# Editing a minibinder against a bacterial DUF4174 protein

The surface covered by this binder had two parts. On one side, loops presented a tryptophan among several lysines and glycines. On the other, a helical stretch near the end of the chain mixed proline, methionine and phenylalanine with long, charged side chains. The target was a bacterial DUF4174 domain-containing protein, and its partner was a helical minibinder of 67 residues. All structures and binding outcomes here are computational predictions, with no assay behind them.

Target sequence: MVGLNSGQPQGTLDLATYNWKNRLLLVFAPREEDETYQNFMEKLQGQEDEITDRDLIIFSIFESGESRLRDSSIDQHSAASLRNRFSIQPGQFIVVLVGKGGGEKLRRKSEVELKEIFSLIDSMPMRQREMRERSVFQLH

Starting binder sequence: VSEEERERERRIMQAFFRKHPEFIRAFLAFYAAARVESQEDGLPPVTLFQAFLGFLASLRRRGLLPR

In silico complex, binder last:
């Protein structure tokens, strides 16, 4: 990233752009072929509405290979920077949940159940406010 | 954030809520929840404008942002 004055487009990643807009699920793995990674991502299939409803963005961040944000690639420098920022060691599979304020809410070295992630999000003050506002607007 | 930027941010928010007063209560509740979440995480408090931008993004995702 030539971050000082470039305004560089996709592939240059700044998590601060998501503050107060999205929650982040950072899925770290050594490579896309990792069995734990593949099993976890299979569990996300069919959960698009639940993910979108919680403003959740899924990052796949690999030690080697093409890291991704949704359908867009993440450049290798950004992926390495994220791995370093979150202290991810070589060979690790780790799932990290980041709240809308940028705080780390969960970190697991193994597959985590999707229902546990959703339940944790649903306990957050911002999420409870969001669910209340949806109910109010639906009545009007 | 310069004083000029702070004034500009204030004017943007004031213009929005002058035009759309029906969102004021929901915004204040959103802002209060964000402050609680920042406090629980031990992070600096959200600014009013940060919360405003997040609130607008939430409205847009829900199809509620007026034209």
């Amino acid at each position: 990233m030539v971050g000082l004055n470039s305004g560089q487009p996709q592939g240059t990643l700044d998590l601060a752009t998501y503050n107060w807009k999205n929650r982040l699920l950072l899925v770290f793995a050594p490579r896309e072929e990792d069995e734990t990674y593949q099993n976890f991502m299979e569990k996300l299939q069919g959960q698009e509405d639940e993910i979108t409803d919680r403003d959740l963005i899924i990052f796949s961040i690999f030690e080697s290979g093409e890291s991704r944000l949704r359908d867009s690639s993440i450049d290798q420098h950004s992926a390495a920077s994220l791995r370093n920022r979150f202290s991810i060691q070589p060979g690790q599979f780790i799932v990290v949940l980041v709240g809308k304020g940028g705080g780390e809410k969960l970190r697991r070295k193994s597959e985590v159940e999707l229902k546990e992630i959703f339940s944790l999000i649903d306990s957050m003050p911002m999420r409870q406010r969001e669910m209340r506002e949806r109910s109010v607007f639906q009545l009007h | 954030v310069s004083e000029e930027e702070r004034e500009r941010e204030r004017r943007i928010m004031q213009a929005f809520f002058r035009k759309h007063p029906e969102f004021i209560r929901a915004f204040l509740a959103f802002y209060a929840a964000a402050r609680v979440e920042s406090q629980e995480d031990g992070l600096p408090p959200v600014t009013l404008f940060q919360a405003f931008l997040g609130f607008l993004a939430s409205l847009r995702r829900r199809g509620l942002l007026p034209r």

Each design made one edit to the parent, meaning the best binder up to that point.

## Design 1: Glu37→Asn

Glu37→Asn was predicted to be highly detrimental to binding. In the parent, Glu37 on helix 2 formed a salt bridge with the target's Lys105, lay against its Pro125 and Met126, and hydrogen-bonded to the Met126 backbone.

Asparagine, shorter and uncharged, still hydrogen-bonded to target Lys105 and touched target Trp20 and Met126, but the salt bridge and backbone bond were gone. The site probably needed glutamate's charge, its reach or both, and Glu37 stayed.

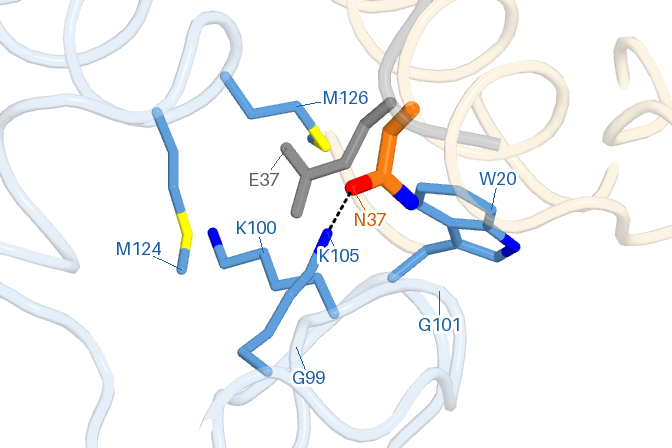
Glu37→Asn, with the old side chain in gray, the new one in orange, and target residues including Trp20, Lys105 and Met126 in blue. Throughout, dashed lines are the polar contacts of just the one model drawn; the discussion ignores those that don't recur across predictions.

## Design 2: Glu37→Arg

If Glu37→Arg was introduced, binding was expected to weaken sharply. This variant could not be placed reliably on the target, so its contacts were unknown. Arginine, however, cannot replace glutamate as a partner for the target's positive Lys105, and may have repelled it. As with asparagine, losing the acid seemed costly, and the edit was dropped.

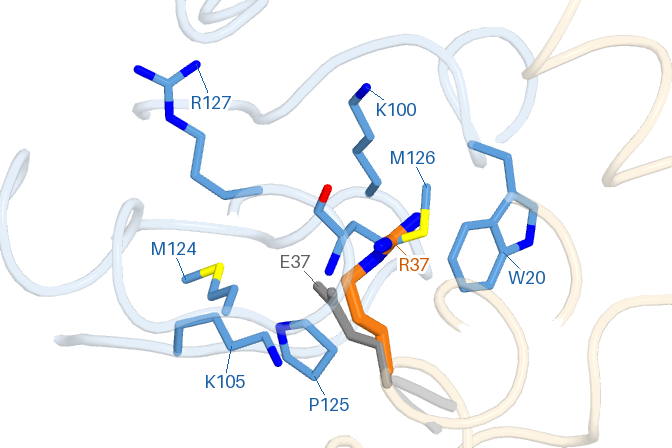
Glu37→Arg laid onto the parent's pose, near target Lys105, Pro125 and Met126.

## Design 3: Arg62→Ser

After Arg62→Ser, the modelled binder held on about as tightly as the parent. Arg62, on helix 3, only grazed the target's Arg134, and serine did the same. There was apparently little to lose here, and the parent was retained.

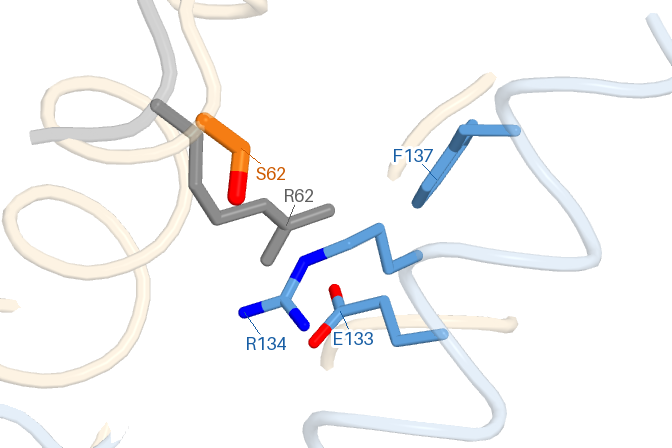
Arg62→Ser beside target Glu133, Arg134 and Phe137.

## Design 4: Ala34→Leu

In predicted binding, the Ala34→Leu variant fell far short of the parent. The methyl group of Ala34, on helix 2, nestled against the target's Trp20 and Met126. With leucine, no trustworthy arrangement of the complex emerged. A plausible reading is that the larger side chain had no room where the helix came so close to the target. Alanine stayed.

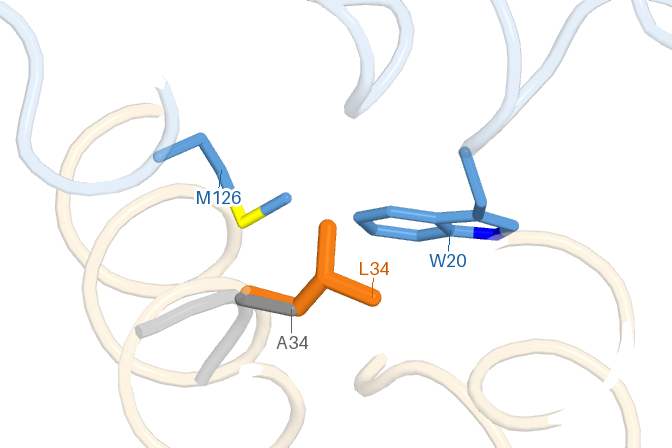
Ala34→Leu with target Trp20 and Met126.

## Design 5: Ala29→Tyr

The prediction flagged Ala29→Tyr as probably indistinguishable from the parent. Alanine at this helix 2 position rested against the target's Arg129, and tyrosine kept that partner without finding another. The site seemed to have space for a ring but no particular use for one, so the edit was not kept.

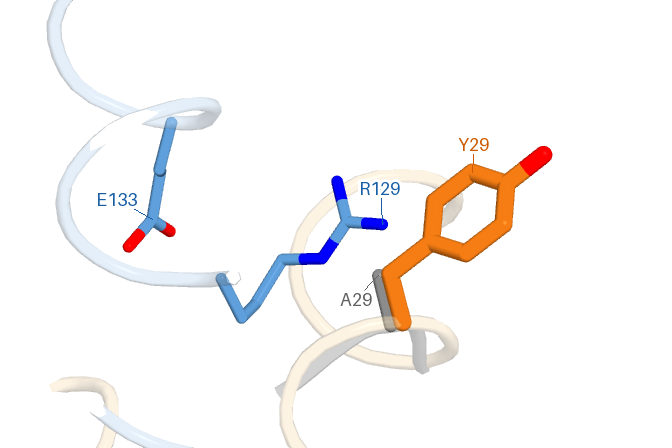
Ala29→Tyr near target Arg129 and Glu133.

## Design 6: Phe30→Met

For computed binding, Phe30→Met was beneficial. Phe30, on helix 2, had leaned on the target's Met126. Methionine preserved that contact and also reached target Arg129 and Glu130, although the binder's Ala33 lost touch with that arginine.

Methionine is hydrophobic but more flexible than phenylalanine, which may have let it settle along the target helix, where even charged residues offer carbon chains to pack against. This design became the parent.

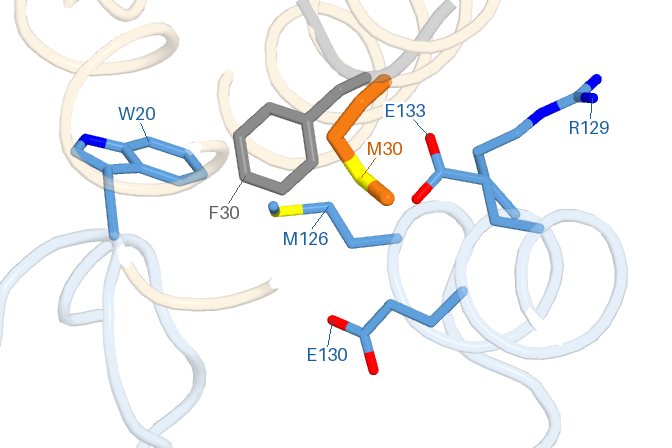
Phe30→Met among target residues including Met126, Arg129 and Glu130.

## Design 7: Met30→Gly

With Met30→Gly introduced, binding was predicted to weaken. Methionine's packing against target Met126, Arg129 and Glu130 shrank to a faint brush with Arg129. Elsewhere, binder Ala33 regained that arginine, while binder Leu43 lost the target's Gly102.

Removing the side chain probably left the patch uncovered, and glycine can also destabilize a helix. Methionine's advantage over phenylalanine therefore seemed to be more than shedding bulk. Met30 remained.

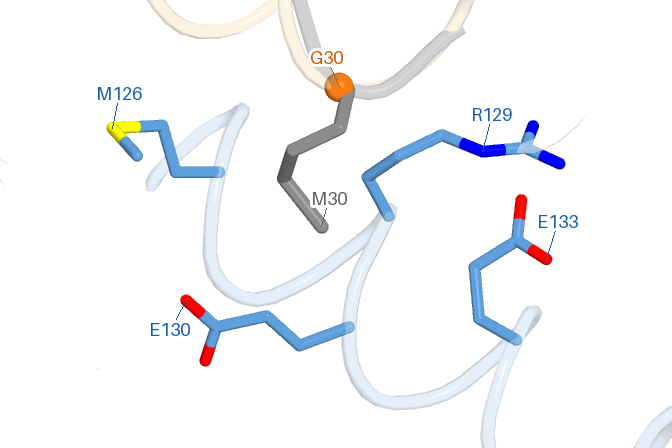
Met30→Gly opposite target Met126, Arg129, Glu130 and Glu133.

## Design 8: Ala26→Leu

After Ala26→Leu, the binder's predicted grip was about the same as the parent's. Both side chains, on helix 2, met the target's Glu133 and Phe137, while binder Met30 lost contact with target Met126 in the variant. The extra bulk brought no evident net gain, and alanine stayed.

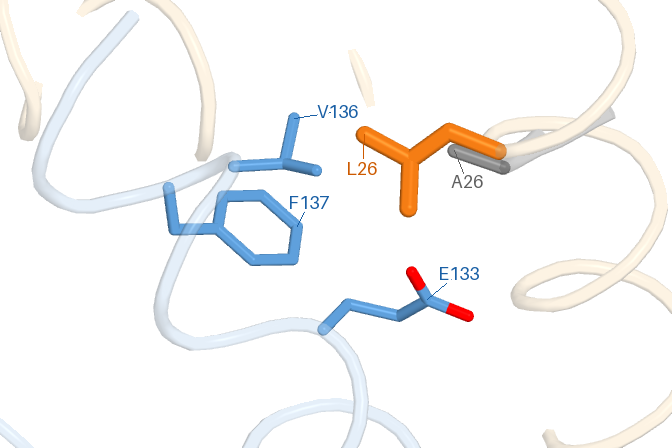
Ala26→Leu beside target Glu133, Val136 and Phe137.

## Design 9: Leu56→Val

The Leu56→Val variant paralleled the parent in modelled binding. Neither residue at this helix 3 position made lasting contact with the target, which probably explained the indifference. The parent was unchanged.

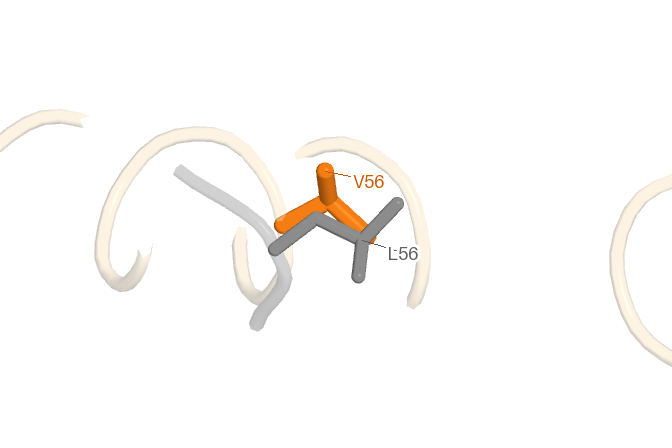
Leu56→Val, with no target residue close enough to be drawn.

## Design 10: Ser58→Trp

Ser58→Trp was flagged in the prediction as probably tighter than the parent. Serine, on helix 3, had no steady partner on the target. Tryptophan spread against Glu130, Glu133, Arg134 and Phe137 of the target helix, and covering that surface with a broad ring was the likeliest source of the gain.

Other contacts shifted too. Binder Arg25 gained a salt bridge to target Glu133 while nearing the like-charged Arg129, and binder Met30 traded target Glu130 for Glu133. The binder's Ala33 and Ser38 lost contact with target Pro125 and Trp20, respectively. This design, carrying Met30 and Trp58, became the parent.

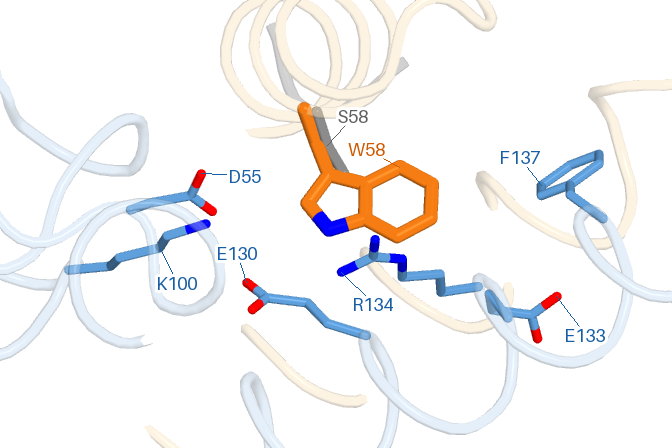
Ser58→Trp with target residues including Glu130, Glu133, Arg134 and Phe137.

## Design 11: Ala29→Gly

Ala29→Gly was neutral for predicted binding. Glycine only skimmed the target's Arg129, where alanine had packed, and binder Met30 recovered its contact with target Glu130. Taken with the earlier tyrosine, this suggested that size mattered little at binder position 29. Alanine was retained.

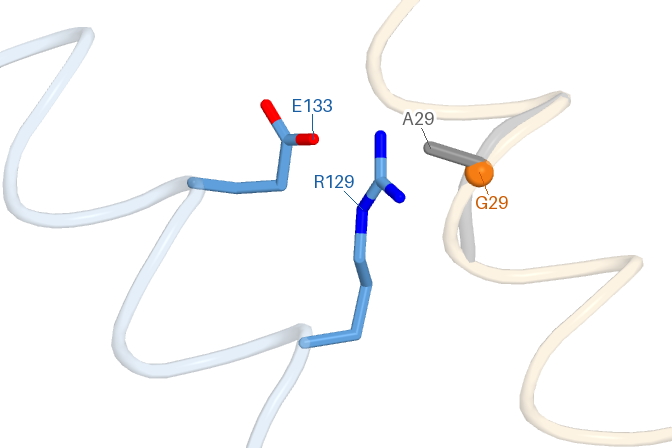
Ala29→Gly near target Arg129 and Glu133.

## Design 12: Gln50→Met

If Gln50→Met went into the binder, binding was expected to become much weaker. In the parent, Gln50 on helix 3 lay against the target's Trp20. The variant had no dependable placement, so contacts could not explain the loss. Methionine is similar in length but lacks the polar amide, hinting that glutamine's polarity or shape mattered. The edit was discarded.

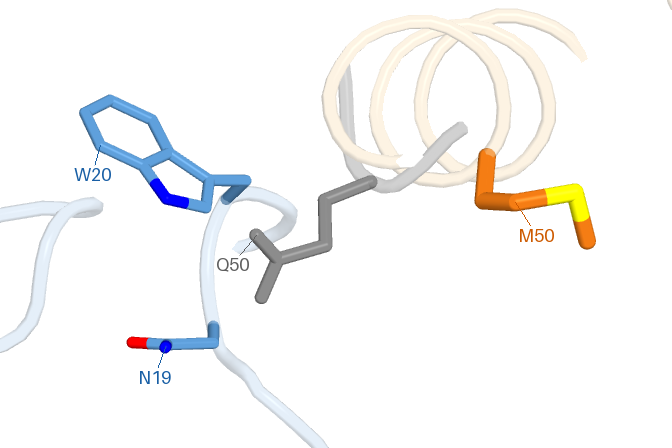
Gln50→Met laid onto the parent's pose, beside target Asn19 and Trp20.

## Design 13: Arg60→Lys

After Arg60→Lys, the binder was computed to hold the target about as firmly as before. The swap preserved a positive charge on helix 3, and neither side chain consistently reached the target. Arg60 stayed.

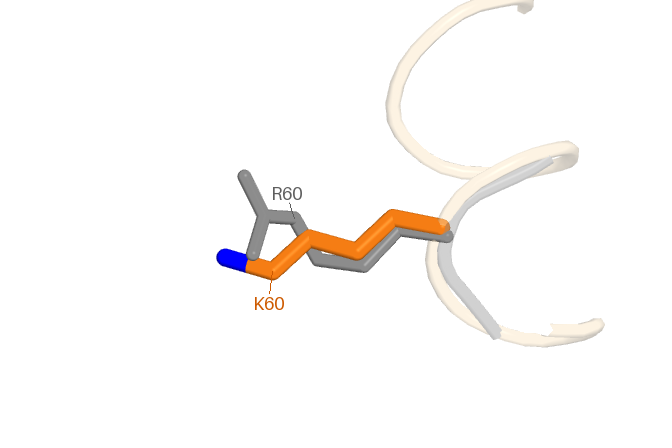
Arg60→Lys, with no target residue near enough to show.

## Design 14: Leu53→Glu

The Leu53→Glu variant roughly matched the parent's predicted binding. Leucine, on helix 3, made only glancing contact with the target's Lys21. Glutamate could in principle have paired with that lysine, but it too merely brushed it, forming no salt bridge. The edit was not carried forward.

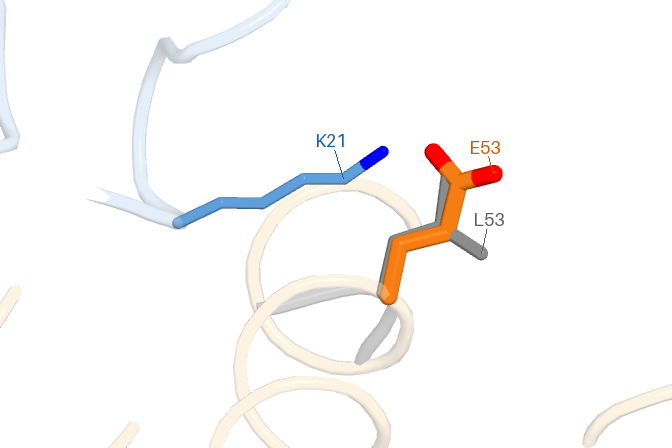
Leu53→Glu near target Lys21.

## Design 15: Val46→Asp

The prediction marked Val46→Asp as probably looser than the parent. Val46, in the loop between helices 2 and 3, sat against the target's Trp20. Aspartate kept that contact and added a hydrogen bond to it. However, binder Gln50 lost its own contact with the tryptophan, while binder Ala33 gained one with target Pro125.

The new bond may not have repaid the cost of putting a charge against a largely hydrophobic ring and disturbing the packing around it. Valine stayed.

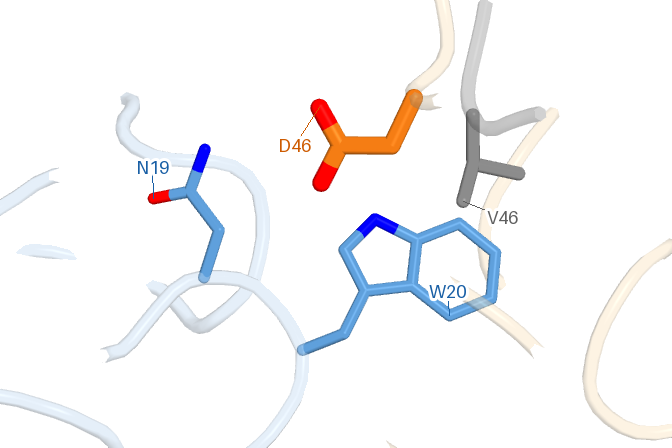
Val46→Asp beside target Asn19 and Trp20.

## Design 16: Gln39→Lys

With Gln39→Lys introduced, binding was expected to stay about the same. Neither glutamine nor lysine at this helix 2 position engaged the target steadily, so the added charge had no partner there. The parent stood.

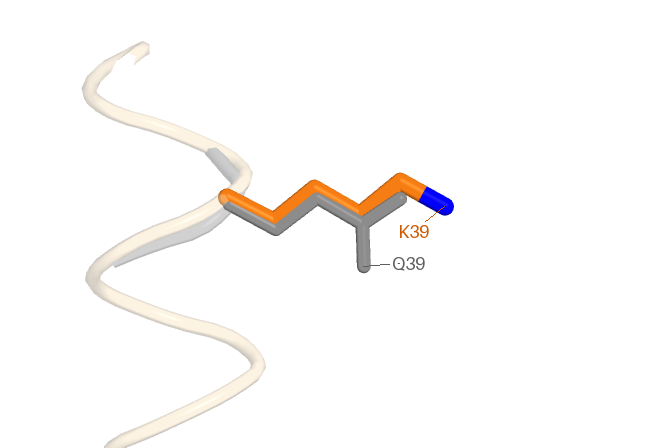
Gln39→Lys, with no target residue within drawing range.

## Design 17: Glu22→Gln

After Glu22→Gln, the modelled hold on the target was much like the parent's. Glu22, on helix 2, had no stable target contact, and glutamine just grazed the target's Phe137. The negative charge appeared dispensable, but removing it offered no clear benefit and the edit was left behind.

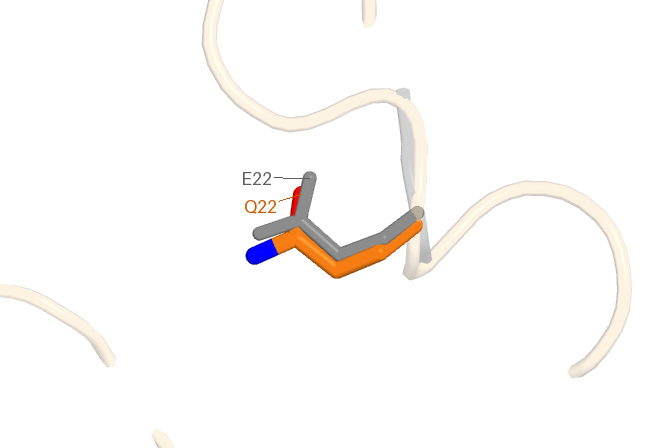
Glu22→Gln, with no target residue close enough to appear.

## Design 18: Arg61→His

In computed binding, the Arg61→His variant ran level with the parent. Arg61, on helix 3, packed against and formed a salt bridge with the target's Asp55, and hydrogen-bonded to the backbone of target Lys21. It also sat close to the target's positive Lys100.

Histidine made just a hydrogen bond to target Asp55. Relief from repulsion may have offset the lost interactions, or they may have contributed little. Arg61 was kept.

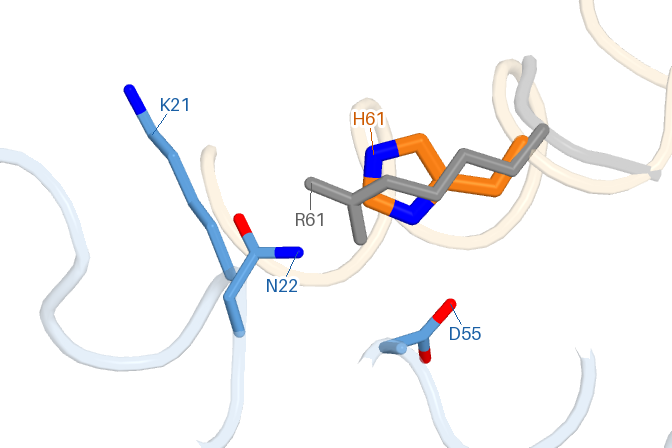
Arg61→His with target Lys21, Asn22 and Asp55.

## The final binder: Phe30→Met and Ser58→Trp

Design 10 was the best overall. With Phe30→Met and Ser58→Trp, it was predicted to bind far better than the starting binder, and its interface was modelled with confidence.

Final binder sequence: VSEEERERERRIMQAFFRKHPEFIRAFLAMYAAARVESQEDGLPPVTLFQAFLGFLAWLRRRGLLPR

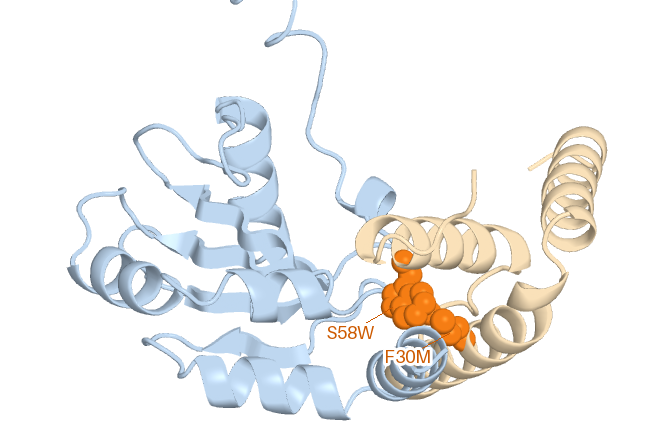
The whole final complex, with the target in pale blue, the binder in pale orange, and binder Met30 and Trp58 as orange spheres.

## What this target wants from a binder

Around the target's Trp20, Lys105 and Met126, the predictions favored what the binder already had: glutamate at 37 for its salt bridge and backbone hydrogen bond, a small alanine at 34, a hydrophobic valine at 46 and glutamine at 50. They argued against asparagine or arginine at 37, leucine's bulk at 34, aspartate at 46 and methionine at 50.

The predicted gains came along the target helix from Met126 to Phe137, which seemed to reward nonpolar packing despite its many charges. At binder position 30, flexible methionine was favored over both phenylalanine and glycine. At 58, a broad tryptophan reached surface that serine could not.

Binder positions 22, 26, 29, 39, 53, 56, 60, 61 and 62 tolerated the edits tried. Arg62 deserves caution, because it was edited only in the starting binder and formed a salt bridge with target Asp55 in the final one. Overall, the predictions favored keeping the acidic anchor, preserving the close fit around target Trp20, and covering the target helix with well-fitting hydrophobic side chains.